Target, Sm protein F: MDTVSDINPRPFLEEITRKQIIVRLKWGWELRGVLKSSDQYMNLHMLNTEEYVDGKSRGILGEVLVRCNNVLYIRQCPDEK

Starting design, a nanobody: DVQLVESGGGLVHPGGSLRLSCAASGRTDSIILMGWFRQAPGKDREFVAAILLRSGTTYYADSVQGRFTISRDNDKNSVYLQMNSLKPEDTAVYYCAAVEGFSLNNWATRFIYWGRGTQVTVSS

Backbone model:
């Protein structure tokens, strides 16, 4: 897999703000919800957040602050209304 | 999955111009970034340009800054690479690539989807 390092991630965060996202935590859990905002340290403020472990929902967490040091990977979730 | 199809490659004289196209199909609504890489014979694949599809923010390798322009048409799920002032060293196979996610650590963006490539040859 080819990569591009040194691309500033802040424009990526702006790209997905107000979108449904999936955040994979370093220990393997996933949080799925809407990214409301991020702060200057890239901590994530998420709404309507649901916790997934091993592909199965473990419940609704609601409004969550996710510390950036716990984040492994972020991707946009397709809209499925 | 996402499929990427490049077009627009060919043979051109030095100083000429060429426009590459890349059309995405499949599950395209999860893609956040598309871009171009190139690989010349005997060399490693190198980054050329990329664009964030929602905002239109662009990134360029130093070697092409000011000569190449990347753009997108979200209605067609397509990106374009306008290559001006072409040089023999731009000769390569050009690959379209796409990304649906990113890591906050190491500031690395890993391209996951790749096209088959289109040949660009700049020669007298």
């Amino acid at each position: 897999m080819d990569t591009v390092s040194d691309i500033n991630p802040r424009p990526f965060l702006e790209e997905i703000t107000r979108k449904q996202i999936i955040v994979r935590l370093k220990w393997g859990w996933e949080l799925r919800g809407v990214l409301k905002s991020s702060d200057q340290y890239m901590n994530l403020h998420m709404l309507n957040t649901e916790e997934y472990v091993d592909g199965k929902s473990r419940g609704i967490l609601g409004e969550v602050l996710v510390r950036c040091n716990n984040v492994l990977y972020i991707r946009q979730c397709p809209d499925e209304k | 999955d996402v499929q990427l199809v490049e077009s627009g490659g060919g043979l051109v004289h030095p100083g000429g111009s060429l426009r590459l196209s890349c059309a995405a199909s499949g599950r395209t609504d999860s893609i956040i970034l598309m871009g171009w890489f190139r690989q010349a014979p005997g060399k490693d694949r190198e980054f050329v340009a990329a664009i964030l599809l929602r905002s239109g923010t662009t990134y360029y390798a130093d070697s092409v800054q000011g000569r190449f322009t990347i753009s997108r048409d979200n209605d067609k799920n397509s990106v374009y690479l306008q290559m001006n002032s072409l040089k023999p060293e731009d000769t390569a196979v050009y690959y379209c690539a796409a990304v649906e996610g990113f890591s906050l650590n190491n500031w690395a963006t890993r391209f996951i989807y790749w096209g088959r490539g289109t040949q660009v040859t700049v020669s007298s």

The site spans the target's flexible-looking N-terminal loop (D2, V4, I7), a helical stretch (P9 to I16) and a strand (L72 to Q76) that leads to P78 and D79. The nanobody's CDR3 runs along the strand and reaches the hydrophobic residues beside it. CDR2 gathers around the target's E15, CDR1 lies near its P78, and the framework meets its N-terminus.

Both chains are numbered sequentially, without an antibody numbering scheme, and every mutation is in the binder. All structures and outcomes here are computed, and none has been measured. Each variant is built on and compared with the working design, the best one so far.

## Variant 1

Q: What does D29S + N105D + W107P + A108L do to the starting design?

A: It is predicted to strengthen binding greatly, and becomes the working design. In CDR1, S29 keeps the backbone hydrogen bond to the target's Q76, gives up packing on P78, and both touches D79 and bonds to its backbone. Removing a negative charge near D79 may help.

In CDR3, W107 lies on the target's P9 and M42, whereas P107 lies on I7, P9 and F12. L108 reaches V4, I7 and F12, where alanine has no lasting contact, and D105 makes none. Some contacts disappear, including the salt bridge from the binder's E100 to the target's R75. Since the mutations arrive together, none can be credited alone.

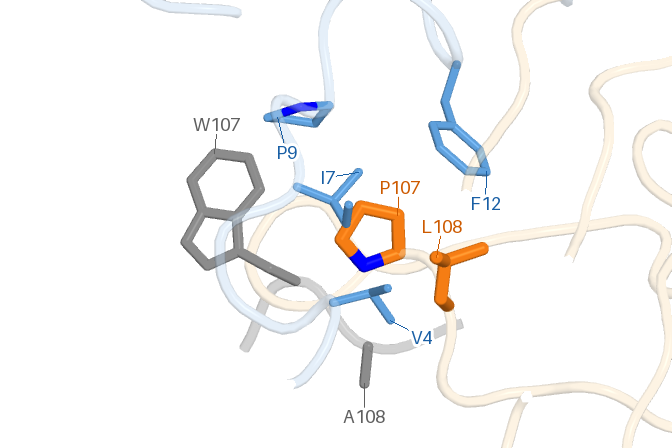
W107P and A108L beside the target's V4, I7, P9 and F12, with old side chains gray, new ones orange and target residues blue. In every panel, a dashed line is a polar contact in that particular model; the text follows the consensus of the predictions, so the two can differ.

## Variant 2

Q: How does S103V, in CDR3, affect the design?

A: The prediction is much weaker binding, so S103 stays. Serine and valine both only graze the target's L72 and Y73, but the pose moves. The binder's G101 loses its backbone hydrogen bond to the target's Y73, and its Y59 leaves the target's F12. A branched side chain may fit poorly where the loop follows the strand.

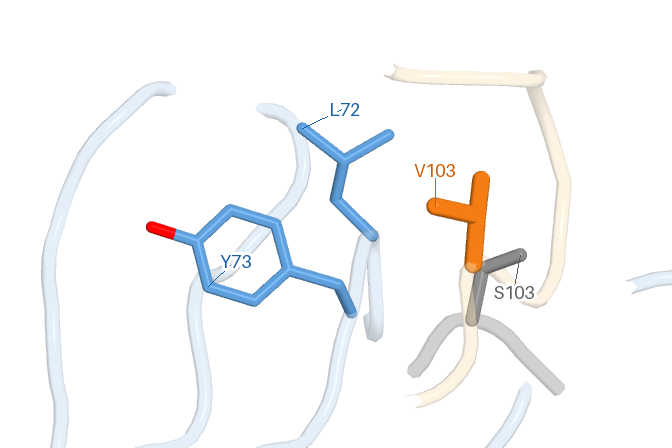
S103V beside the target's L72 and Y73.

## Variant 3

Q: What follows from I31V in CDR1?

A: Predicted binding is essentially unchanged, and the mutation is not kept. I31 only brushes the target's Q76, and the shorter valine has no stable contact, so little seems to rest on this side chain. Elsewhere the binder's F111 gains packing on the target's Y73 and R75, while the G101 bond to Y73 is lost.

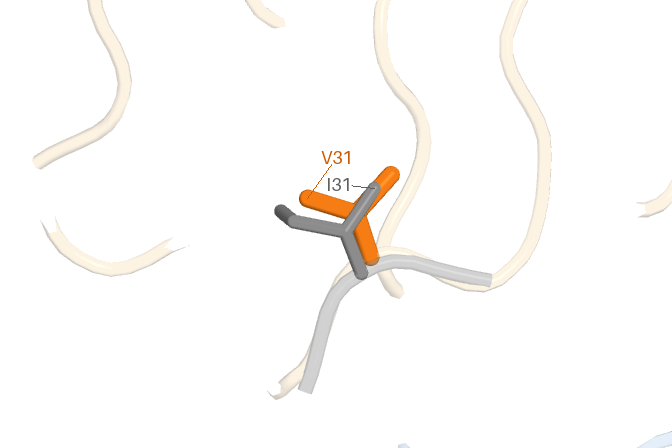
I31V, with no target residue close enough to be drawn.

## Variant 4

Q: What happens with P107K in CDR3?

A: This mutation is predicted to strengthen binding and joins the working design. Proline packs against the target's I7, P9 and F12, yet lysine holds no lasting contact, so the benefit is probably indirect. Removing the proline ring may let the loop settle differently.

The binder's N106 now hydrogen-bonds to the backbone of the target's I7, its I32 moves from Q76 to F12 and E15, and its L108 lies against L72 and Y73. In exchange, the binder's Y59 leaves the target's F12, and its E100 loses a backbone bond with Q76.

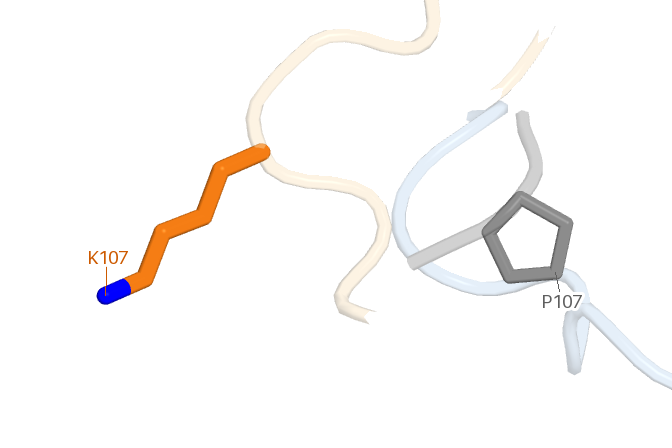
P107K, with the old binder laid onto the new pose and no target residue near enough to be drawn.

## Variant 5

Q: What is the effect of G101A in CDR3?

A: Binding is predicted to weaken sharply, and glycine is retained. G101 hydrogen-bonds through its backbone to the target's Y73, while the alanine variant cannot be placed reliably on the target. So close to the strand, there may be no room for a methyl group, or the loop may need backbone angles that only glycine adopts easily.

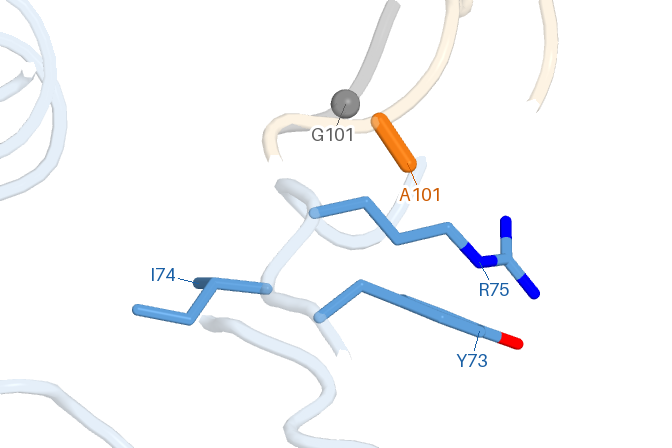
G101A beside the target's Y73, I74 and R75.

## Variant 6

Q: How does the design respond to S30P in CDR1?

A: It is predicted to bind far more weakly, and S30 remains. Serine skims the target's Q76, whereas proline packs on P78. However, the binder's L53 loses its backbone bond to the target's E15, R54 comes off K19, and N106 loses its bond to I7. Stiffening CDR1 may disturb how the other loops sit, outweighing the local gain.

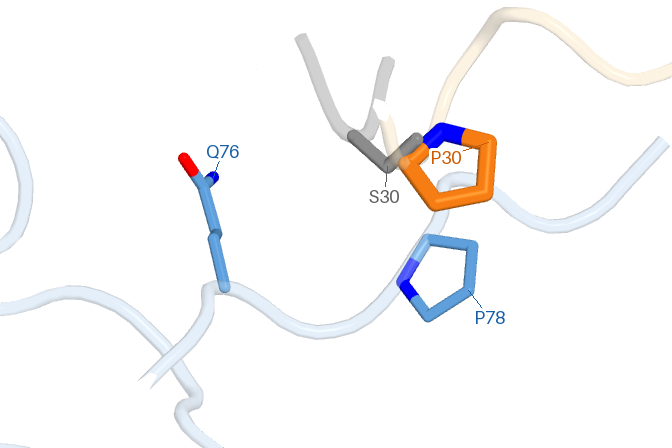
S30P beside the target's Q76 and P78.

## Variant 7

Q: What comes of S29G + S30T + F102I + L108I, across CDR1 and CDR3?

A: The set is predicted to weaken binding severely and is discarded. No dependable pose emerges, so only the old contacts offer clues. F102 packs among the target's F12, L13, I16 and I74 and pairs backbones with I74, and isoleucine may not fill the space of that ring. But S29 also holds the target's Q76 and D79, L108 covers L72 and Y73, and S30 lightly touches Q76, so the cause cannot be singled out.

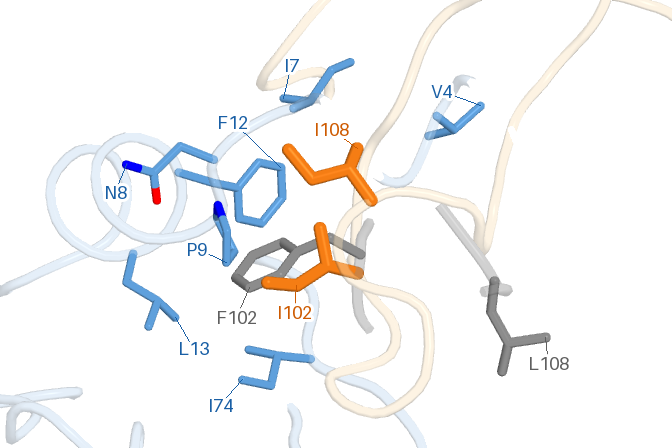
F102I and L108I, with target residues including V4, I7, P9, F12, L13 and I74.

## Variant 8

Q: How does G101N fare in CDR3?

A: A large loss of binding is predicted, so G101 stays. As with alanine, the complex has no trustworthy arrangement, and the bond to the target's Y73 cannot be assessed. A polar side chain and a small nonpolar one give the same result, which suggests that having any side chain here is the difficulty.

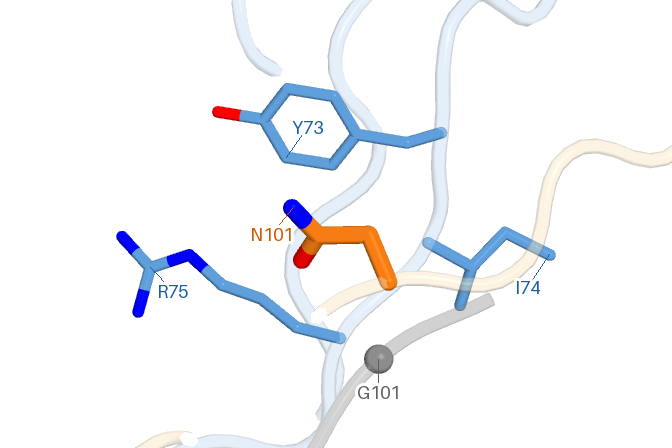
G101N beside the target's Y73, I74 and R75.

## Variant 9

Q: What does R27G do in CDR1?

A: It is predicted to weaken binding substantially and is not carried forward. R27 only just reaches the target's P78, and glycine makes no stable contact, a difference too small to explain the result. Farther away, the binder's L108 leaves the target's L72 and Y73 and its T109 leaves V4, though its F37 picks up T3. A looser CDR1 might alter the fit of the whole binder.

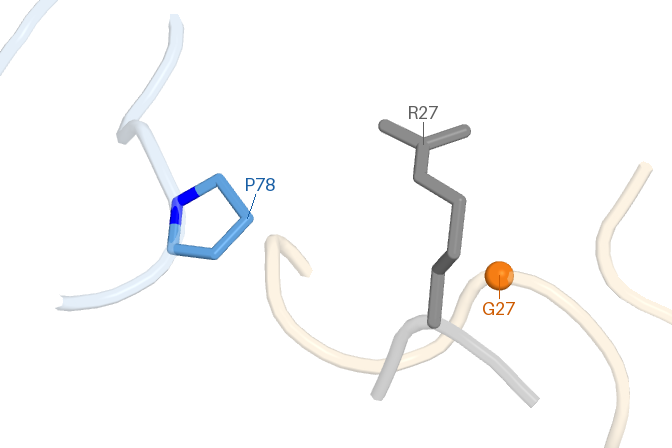
R27G beside the target's P78.

## Variant 10

Q: What is the result of R54F + S103R + L104V + T109V, in CDR2 and CDR3?

A: Predicted binding falls steeply, and the working design stands. The variant has no convincing pose. In the working design, R54 hydrogen-bonds to the target's E15 and T17, and phenylalanine has no side-chain donors to offer. L104 fills a hydrophobic patch formed by the target's L13, M42, C68, V71 and I74, which valine may be too short to reach. Arginine adds bulk at 103 beside the strand, and valine removes the hydroxyl of T109, which lies on the target's V4 and F12. Any of these could contribute.

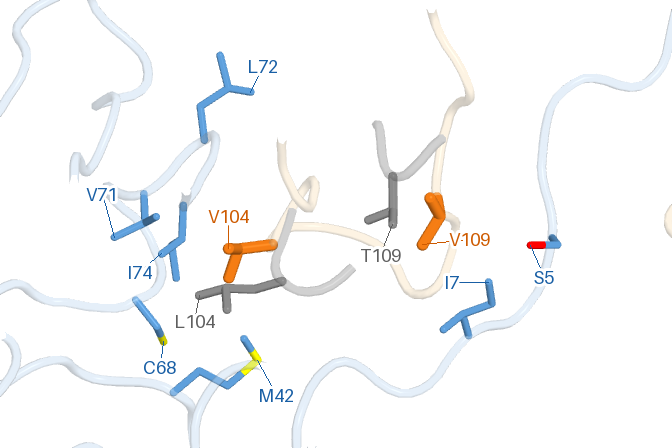
L104V and T109V, with target residues including I7, M42, C68, V71 and I74.

## Variant 11

Q: What changes with R110S in CDR3?

A: Weaker binding is predicted, and arginine is kept. R110 has only a glancing contact with the target's V4, and serine has none that lasts. The binder's G101 and L108 lose their hold on the target's strand at L72 and Y73, while its I32 gains I16 and Q76 and its F37 gains V4. Arginine may therefore help mainly by supporting the shape of CDR3.

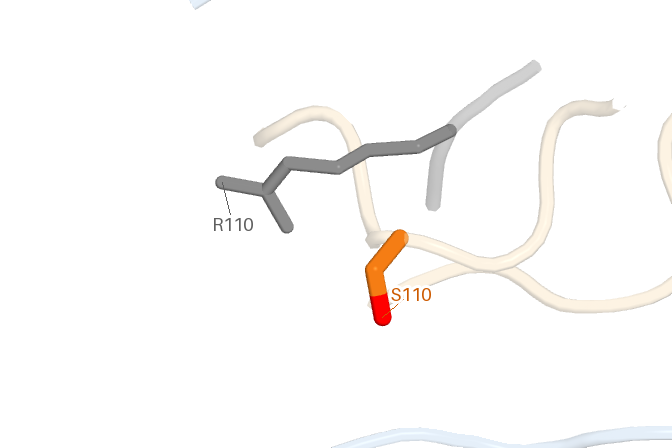
R110S, with the old binder laid onto the new pose and no target residue within drawing distance.

## Variant 12

Q: Where does N106I, in CDR3, leave the design?

A: With far weaker predicted binding, so N106 is retained. Asparagine hydrogen-bonds to the backbone of the target's I7, which an isoleucine side chain cannot do, and I106 packs on P9 instead. The binder's L108 also comes away from the target's L72 and Y73, and its T109 from V4. The salt bridge between E100 and the target's R75 returns without making up the loss. The asparagine bond probably helps to locate this part of the loop.

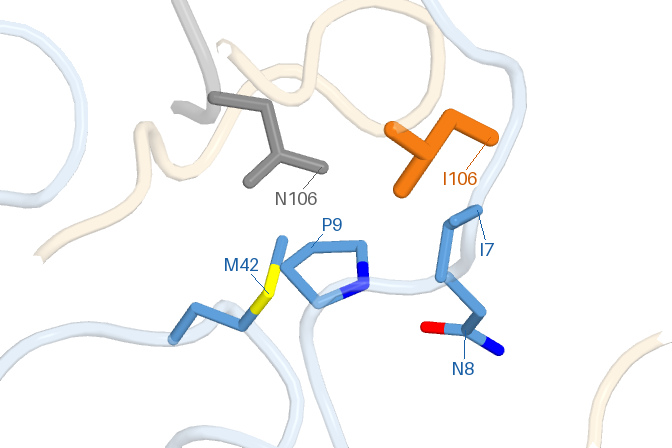
N106I beside the target's I7, N8, P9 and M42.

## Variant 13

Q: What is the consequence of Y59F in CDR2?

A: The mutation is predicted to weaken binding and is dropped. Both rings pack on the target's I7, so the local contact does not explain why the hydroxyl matters. Elsewhere the binder's G101 and L108 lose their contacts with the target's strand, despite new packing by its I32, F102 and F111. The hydroxyl may influence the pose indirectly.

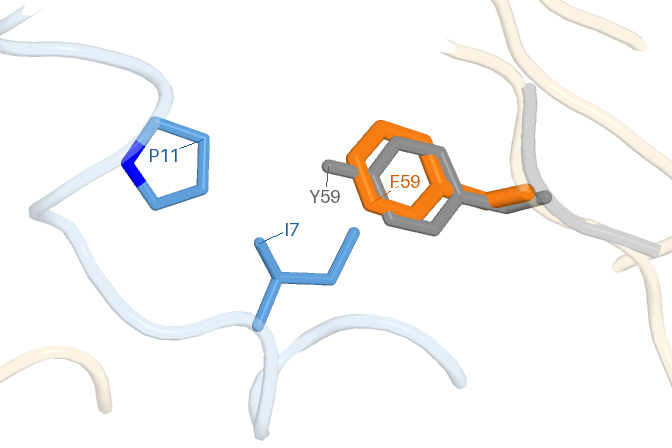
Y59F beside the target's I7 and P11.

## Variant 14

Q: How does Y59D play out at the same position?

A: Here the predicted weakening is large, and Y59 stays. No reliable pose is found. Aspartate removes the ring that packs on the target's I7 and brings a negative charge near that hydrophobic residue and the acidic D6. Phenylalanine costs less, which suggests that the ring supplies part of what tyrosine contributes.

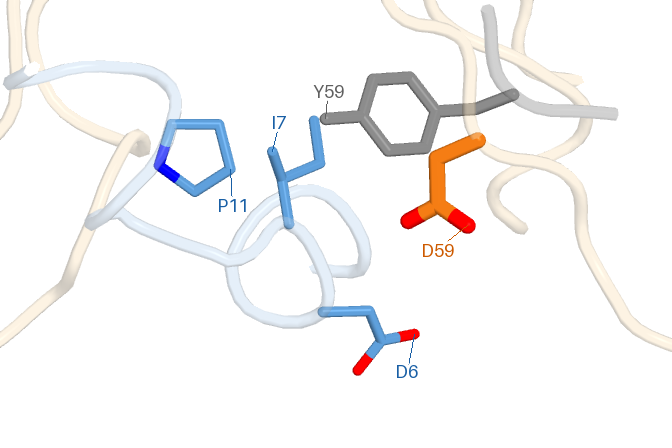
Y59D beside the target's D6, I7 and P11.

## Variant 15

Q: What does V99M do at the start of CDR3?

A: V99M is predicted to strengthen binding, and it enters the working design. Valine hardly reaches the target's V4, whereas the longer, flexible methionine packs on F12. It plausibly completes the hydrophobic cover around that ring, which the binder's I32, L52, F102 and T109 also touch. The binder's F47 gains contact with the target's V4 as T109 loses it, N106 adds packing on I7, and I32 moves from E15 to Q76.

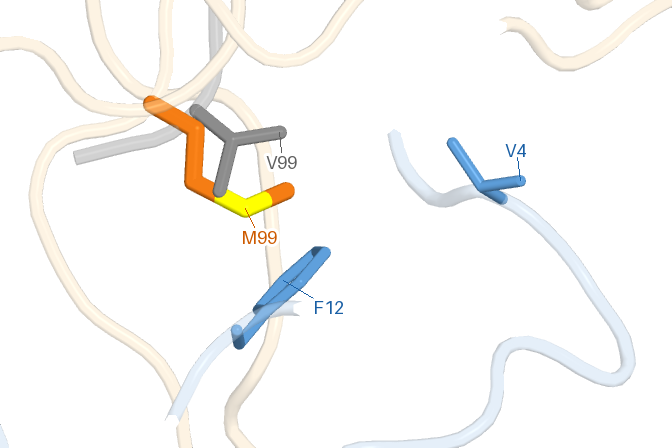
V99M beside the target's V4 and F12.

## Variant 16

Q: What about T57I in CDR2?

A: Binding is predicted to stay about the same, and T57 is left in place. Threonine has no persistent target contact, and isoleucine only brushes the target's P11, while the binder's T109 slips off F12. At the rim of the interface, the added hydrophobic surface probably buries too little to matter.

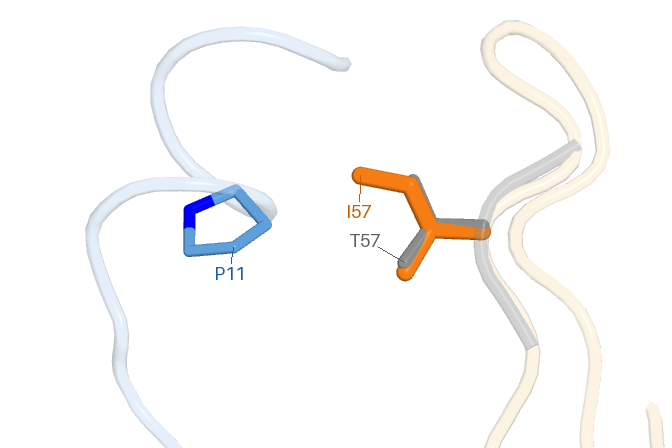
T57I beside the target's P11.

## Variant 17

Q: How does L33A + M99Q + G101A + L104Y, in CDR1 and CDR3, compare?

A: It is predicted to weaken binding heavily and is set aside. The pose is too uncertain to read new contacts. G101A has a large cost by itself in an earlier variant and could be enough here. Glutamine also puts a polar group where M99 meets the target's F12, tyrosine may crowd the patch that L104 fills, and alanine shortens L33, which grazes the target's V4 and F12. Their separate effects are unknown.

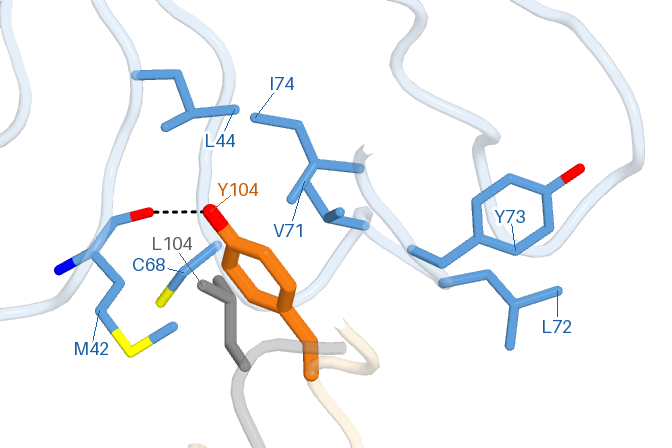
L104Y with target residues including M42, C68, V71 and I74.

## Variant 18

Q: What happens with Y59R + E100L + L104Q + L108F, in CDR2 and CDR3?

A: Much weaker binding is predicted, and none of the mutations is kept. Again there is no credible pose. Arginine replaces a ring that packs on the target's V4 and I7, and glutamine brings an amide to the hydrophobic patch around its M42 and V71. Both look like poor chemical matches. However, E100 pairs backbones with the target's Q76 and L108 lies on its L72 and Y73, so those replacements may share the responsibility.

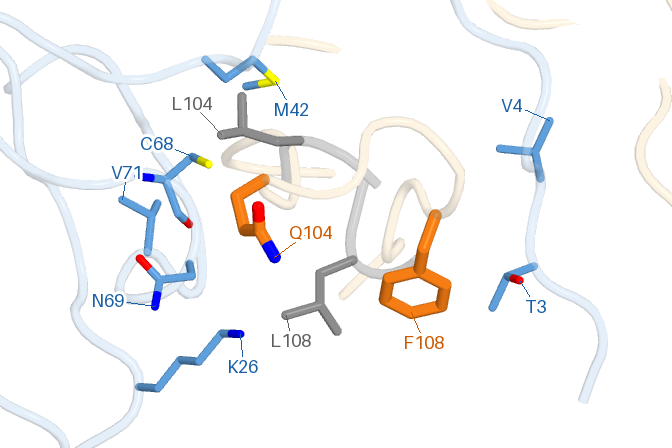
L104Q and L108F, with target residues including V4, M42, C68 and V71.

## Variant 19

Q: What is the outcome of S55G + M99L + E100V + F111L, in CDR2 and CDR3?

A: These mutations are predicted to weaken binding greatly, and the working design is unchanged. The variant cannot be positioned with confidence. Glycine removes the S55 hydroxyl that bonds to the target's E15. Leucine may not match the reach of M99 toward the target's F12, or the packing of F111 on its V4. Valine adds branching where E100 pairs with the target's Q76. The loss cannot be divided among them.

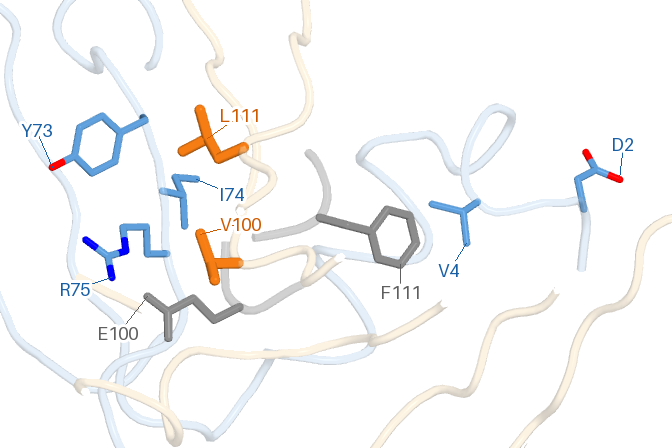
E100V and F111L beside the target's D2, V4, Y73, I74 and R75.

## The resulting design

The best design overall is the one reached in variant 15: DVQLVESGGGLVHPGGSLRLSCAASGRTSSIILMGWFRQAPGKDREFVAAILLRSGTTYYADSVQGRFTISRDNDKNSVYLQMNSLKPEDTAVYYCAAMEGFSLDNKLTRFIYWGRGTQVTVSS

It differs from the start by D29S + V99M + N105D + W107K + A108L. It is predicted to bind much more strongly than the starting design, and its modelled interface is confident.

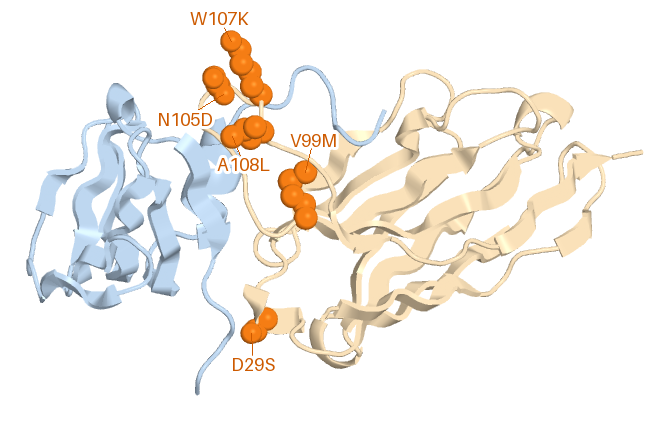
The whole final complex, with the target pale blue, the binder pale orange and the side chains that differ from the start as orange spheres.

## What this target wants

The predictions favor a CDR3 that lies closely along the target's strand, with binder positions 100 to 102 making backbone hydrogen bonds to Q76, Y73 and I74. Glycine at 101 and a small serine at 103 suit this approach. Beside the strand, the favored design has hydrophobic side chains: F102 among the target's F12, L13, I16 and I74, L104 in the patch around M42 and V71, L108 on L72 and Y73, and a long, flexible M99 on F12. Positions 102, 104 and 108 are changed only in combinations, so their exact requirements are less certain.

Around this core, the predictions favor N106 bonding to the backbone of the target's I7, Y59 packing on its V4 and I7, and lysine over proline at 107. The favored design also keeps L53, R54 and S55 bonded to the target's E15, S29 at its Q76 and D79, and F111 with the framework's F37, F47 and W114 at its D2 and V4.

The predictions disfavor a side chain at binder position 101, valine at 103, proline at 30, isoleucine at 106, and phenylalanine or especially aspartate at 59. They also favor keeping R27 and R110, although both hardly touch the target, while the hydrophobic substitutions at peripheral positions 31 and 57 offer no predicted gain.